Antibody Fv designs against a nitrite reductase small subunit

A proline in a surface loop, with a glutamate right after it, marks this site on the small subunit of nitrite reductase (NADH) from Actinomycetes. The binder is an antibody Fv. Every structure and binding verdict here comes from computation, and none from experiment.

Target: MTVLNDVQVWTTACAYDRLIPGRGVGVLLDDGTQAALFRLDDGSVHAVGNIDPFSGAAVLSRGIVGDRGGRATVQSPLLKQAFALDDGSCLDDPRVSVPVYQVRVTPEGEIQIAA

Starting design: VH: QVQLQQSDAELVKPGASVKISCKASGYKKDFKAFHWVKQKPEQGLEWIGYIILVLDQIKYNEKFKGKATLTADKSSSTAYMQLNSLTSEDSAVYFCKMSGGYYWGQGTTLTVSS VL: DIVMTQSQKFMSTSLGNRVSVTCKASQNINNNLAWFQQKPGQSPKTLIYSASTRFSGVPDRFTGSGSGTDFTLTINNVQSEDLAEYFCQQYQSDPYTFGGGTKLEIK

Numbering runs sequentially along each chain rather than by an antibody scheme. Binder residues are marked heavy or light, and all others belong to the target. The site spans the loop bearing P107 and E108, strand residues R39, G43 and V105, and helical Y16 and D17. Each mutant is built on and compared with the current lead, initially the starting design.

The first mutant combines heavy Y102H and light F55H, at positions with no stable target contact. What the pair does, basically, is boost predicted binding, and it becomes the current lead. Neither histidine settles against the target, and light N32 loses a hydrogen bond to Q112, so the contacts leave the gain unexplained.

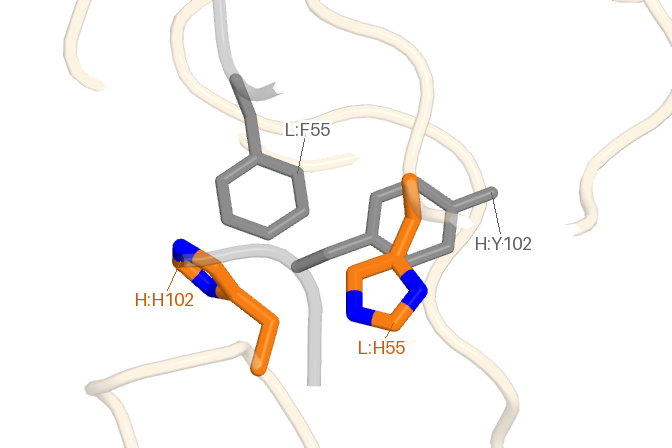
Heavy Y102H and light F55H, with old side chains gray and new ones orange; target residues, blue in these close-ups, are too distant to appear here. In every panel, a dashed line is a polar contact in that particular model; the text counts only contacts that most of the models share.

Heavy L55Q replaces a leucine lying against G43 and V105, while heavy Q57M replaces a glutamine hydrogen-bonded to the V105 backbone. Predicted affinity for this mutant goes down sharply, and it is set aside. No reliable pose emerges. A polar amide may suit the nonpolar patch poorly, and methionine cannot make the glutamine's side-chain bond.

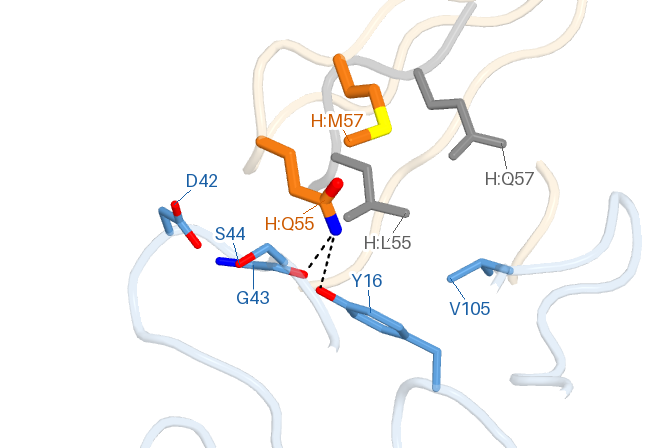
Heavy L55Q and Q57M, with target Y16, D42, G43, S44 and V105.

Heavy Y50F and light Y96I change two tyrosines that rest against P107. Once they are made, the modelled interaction is badly undermined, so the current lead stays. The binder cannot be placed with confidence. Aromatic faces pair well with proline rings, and either the missing heavy-chain hydroxyl or the shorter light-chain side chain could disturb that fit.

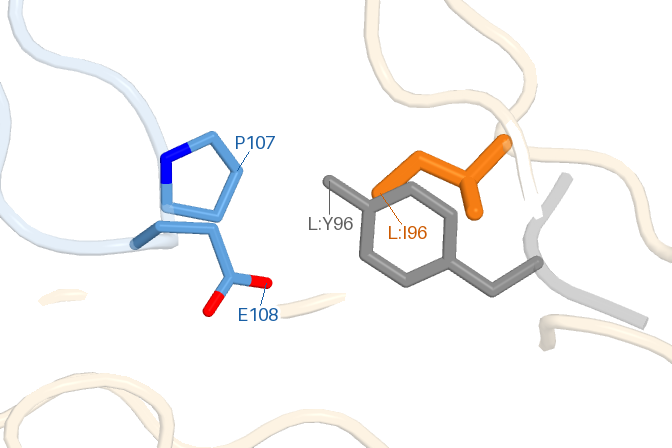
Light Y96I, with target P107 and E108.

Light Y91Q and Y96R replace tyrosines touching E108 and P107, respectively. When introduced into this binder, they have little effect on predicted binding and are not kept. Both contacts survive, and the arginine adds a salt bridge to E108. Hydrogen bonds also form from heavy H35 to the P107 backbone and from light N32 to Q112. Long polar side chains can apparently stand in for these rings, though the extra bonds bring no net gain.

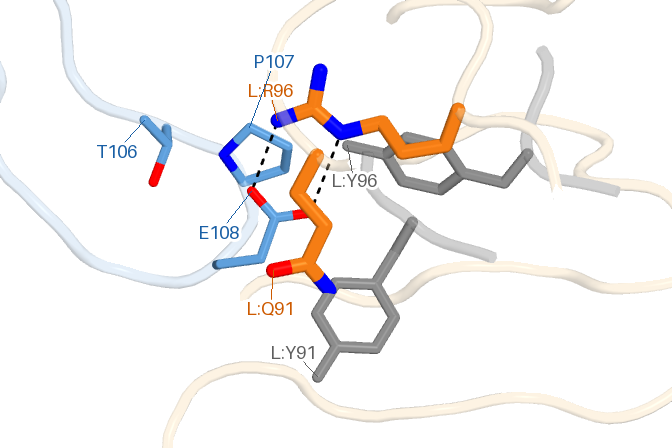
Light Y96R and Y91Q, with target T106, P107 and E108.

Heavy K29G removes a lysine that grazes D17, and heavy G100P replaces a glycine with no lasting contact in the current lead. What these replacements do is boost predicted binding, and both are carried forward. The new glycine still grazes D17, and the proline brushes E108. Heavy S99 trades its hydrogen bond to the P107 backbone for one to E108, which heavy H102 now also bonds. Proline may stiffen CDR-H3 in a useful shape, though neither replacement is tested alone.

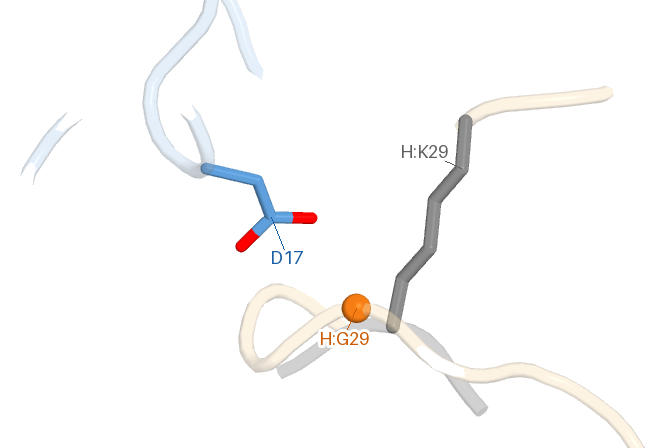
Heavy K29G, with target D17.

Heavy F31I is paired with heavy L55A. The phenylalanine contacts Y16, V105, P107 and G109 and bonds to D17 through its backbone, while the leucine covers G43 and V105. Predicted affinity falls steeply, and the pair is dropped. The pose shifts, leaving the isoleucine without a stable contact and the alanine against Y16 and V105. Heavy K32 gains a salt bridge to D17, but heavy D30 loses its bonds to D17 and R39. The smaller side chains probably cannot fill the same nonpolar surface.

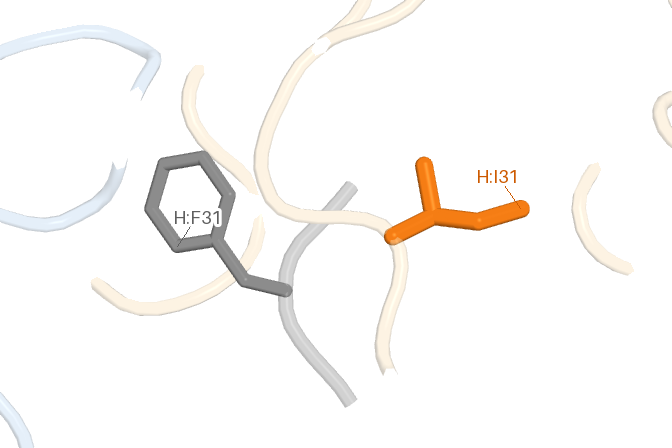
Heavy F31I, with the earlier binder overlaid on the mutant's pose and no target residue near enough to draw.

Heavy G29S alters the glycine skimming D17, and light Y96P the tyrosine against P107. With both made, the computed interaction is greatly weakened, and the current lead stands. The serine hydrogen-bonds to D17, but heavy D30 and F31 lose their backbone bonds to it, and the new proline loses touch with the target. Serine may reshape CDR-H1, and proline likely lacks the reach of tyrosine or arginine.

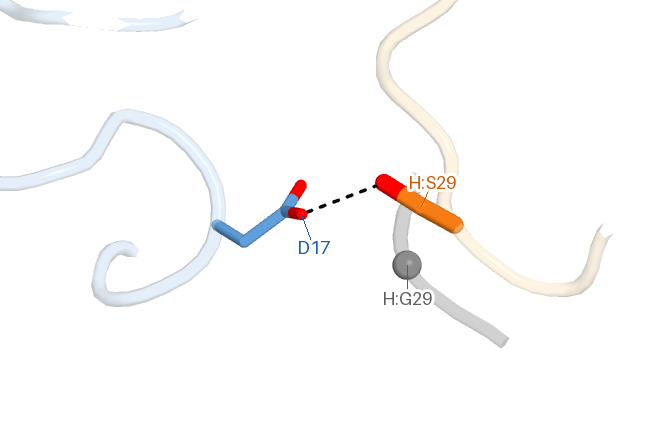
Heavy G29S, with target D17.

Heavy Y50F returns, changing the tyrosine beside P107, together with heavy S99K at the serine that touches and hydrogen-bonds to E108. In this binder, they severely impair predicted binding and are discarded. The phenylalanine still meets P107 and the lysine forms a salt bridge with E108, but heavy A33, H35 and I52 all lose contact with P107. The added charge pair seems a poor trade for a snug proline pocket.

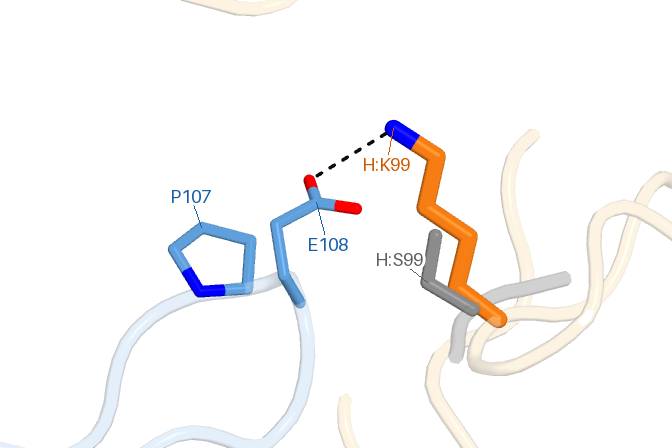
Heavy S99K, with target P107 and E108.

Heavy H35Y changes a histidine bordering P107, and heavy L55H the leucine over G43 and V105. Their effect is to reduce predicted binding greatly, so neither is kept. The model finds no dependable pose. Tyrosine may crowd the proline, and histidine may be too polar for the leucine's patch.

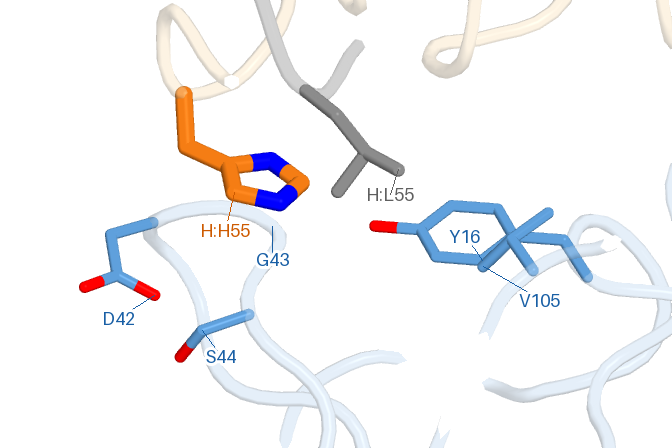
Heavy L55H, with target Y16, D42, G43, S44 and V105.

Heavy D30K reverses the charge of an aspartate that forms a salt bridge with R39 and a backbone hydrogen bond to D17, despite sitting near that residue's like charge. Alongside it, heavy A33W enlarges an alanine touching P107. Predicted affinity goes far down, leaving the current lead in place. The binder adopts a different pose, with the lysine disengaged and the tryptophan against V105. Repulsion from R39 and crowding at P107 are both plausible causes.

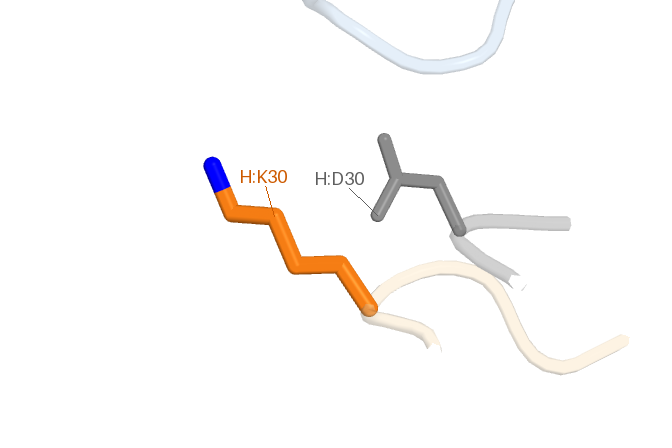
Heavy D30K, with the earlier binder overlaid on the mutant's pose and no target residue near enough to draw.

Heavy I52V shortens an isoleucine against P107, and heavy V54D replaces a valine against Y16. Once they are in, the modelled interaction is much weaker, and the mutant is abandoned. Its pose is too uncertain to give contacts. Valine may leave a gap by the proline, while aspartate would be costly to bury against an aromatic ring.

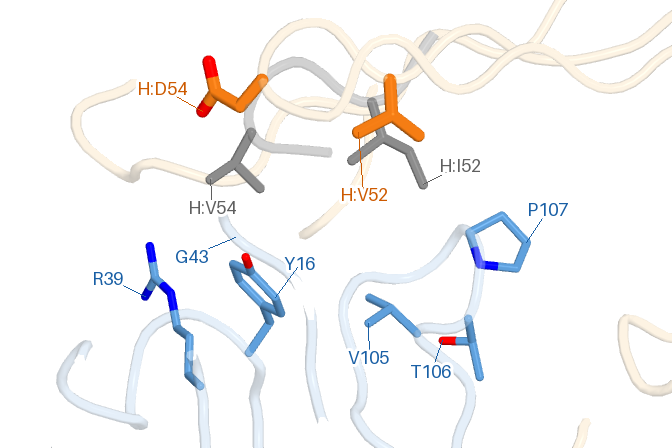
Heavy V54D and I52V, with target Y16, R39, G43, V105, T106 and P107.

Heavy D56G removes an aspartate with no consistent contact, and heavy S99T adds a methyl group to the serine bonded to E108. When introduced, they improve predicted binding, making this the current lead. The glycine stays clear of the target. The threonine lies against E108 and hydrogen-bonds to the P107 backbone, and heavy Q57 regains its bond to the V105 backbone. Threonine may position the hydroxyl better, or glycine may let CDR-H2 settle.

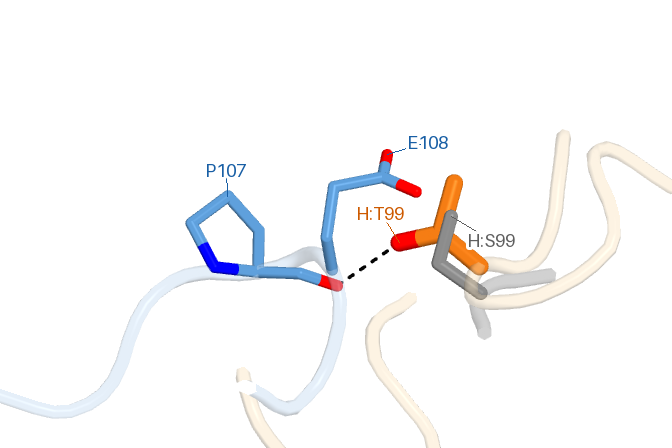
Heavy S99T, with target P107 and E108.

Heavy A33L and I52L put leucines at two positions lining P107. What they do is cut predicted binding heavily, and they are not retained. The pose moves, with heavy L33 only skimming T106 and heavy L52 disengaged. New contacts include a salt bridge from heavy K97 to E108, but heavy F31 comes away from P107 and G109. The pocket appears to depend on side-chain shape as well as hydrophobicity.

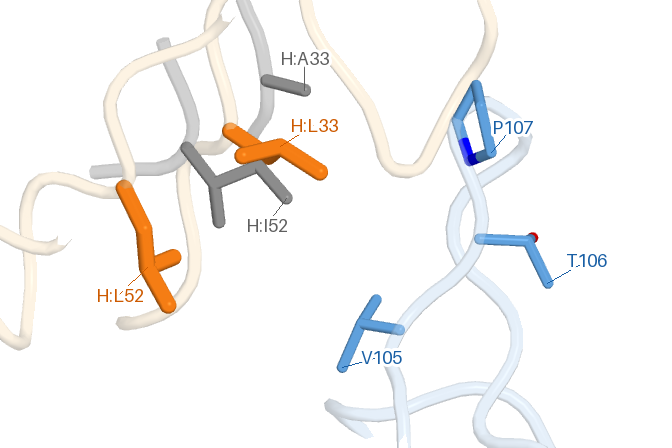
Heavy I52L and A33L, with target V105, T106 and P107.

Heavy F31T replaces the phenylalanine spanning Y16, V105, P107 and G109, and heavy T99I the threonine that touches E108 and bonds to the P107 backbone. Predicted affinity drops steeply, so the current lead is unchanged. No trustworthy pose results. Losing the broad ring, the hydroxyl at heavy 99, or both could account for this.

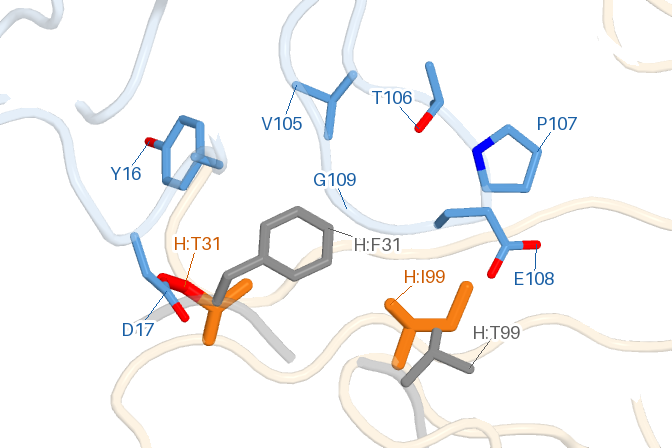
Heavy F31T and T99I, with target Y16, D17, V105, T106, P107, E108 and G109.

Heavy P100E and light Y91R replace two residues resting against E108. Once they are made, the computed interaction is seriously undermined, and both are left out. Each still touches E108 and the arginine forms a salt bridge with it, but heavy H102 loses its hydrogen bond there. The new glutamate may repel E108 or loosen a loop that proline held firm.

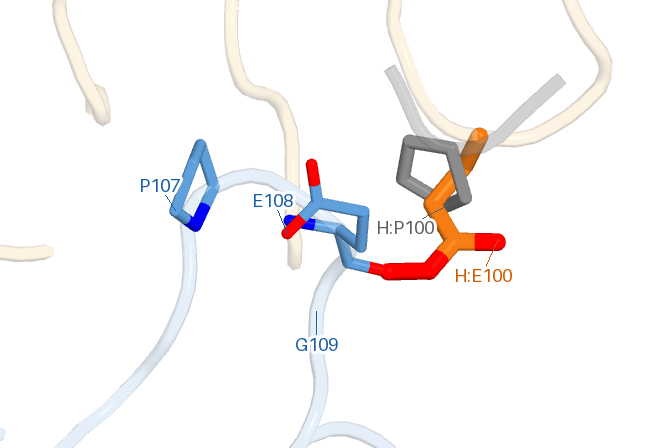
Heavy P100E, with target P107, E108 and G109.

The best design overall carries heavy K29G, D56G, S99T, G100P and Y102H, plus light F55H. Its predicted binding is far better than that of the starting design, and its interface is modelled with confidence.

Final design: VH: QVQLQQSDAELVKPGASVKISCKASGYKGDFKAFHWVKQKPEQGLEWIGYIILVLGQIKYNEKFKGKATLTADKSSSTAYMQLNSLTSEDSAVYFCKMTPGHYWGQGTTLTVSS VL: DIVMTQSQKFMSTSLGNRVSVTCKASQNINNNLAWFQQKPGQSPKTLIYSASTRHSGVPDRFTGSGSGTDFTLTINNVQSEDLAEYFCQQYQSDPYTFGGGTKLEIK

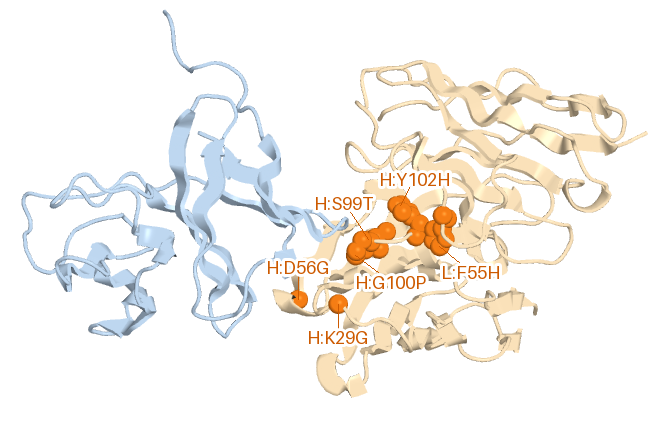
The final complex, with the target pale blue, the binder pale orange and side chains that differ from the start as orange spheres.

Because replacements come in pairs, preferences at single positions remain inferences. The predictions favor a close-fitting pocket around P107, built from small heavy A33, heavy H35, Y50 and I52, and a long side chain such as tyrosine at light 96. They favor a broad aromatic at heavy 31 and aliphatic residues at heavy 54 and 55 to cover Y16, G43 and V105. At the edges, they favor aspartate at heavy 30 facing R39, CDR-H1 backbone bonds to D17, and glutamine at heavy 57 reaching the V105 backbone. Around E108, the preferred set is a small hydroxyl residue at heavy 99, proline at heavy 100, histidine at heavy 102 and tyrosine at light 91.

The predictions argue against resizing the heavy-chain lining of the proline pocket, shrinking heavy F31, or putting polar groups on the nonpolar patch. They also give no reason to chase salt bridges to E108, since no mutant that adds one improves on the design it comes from.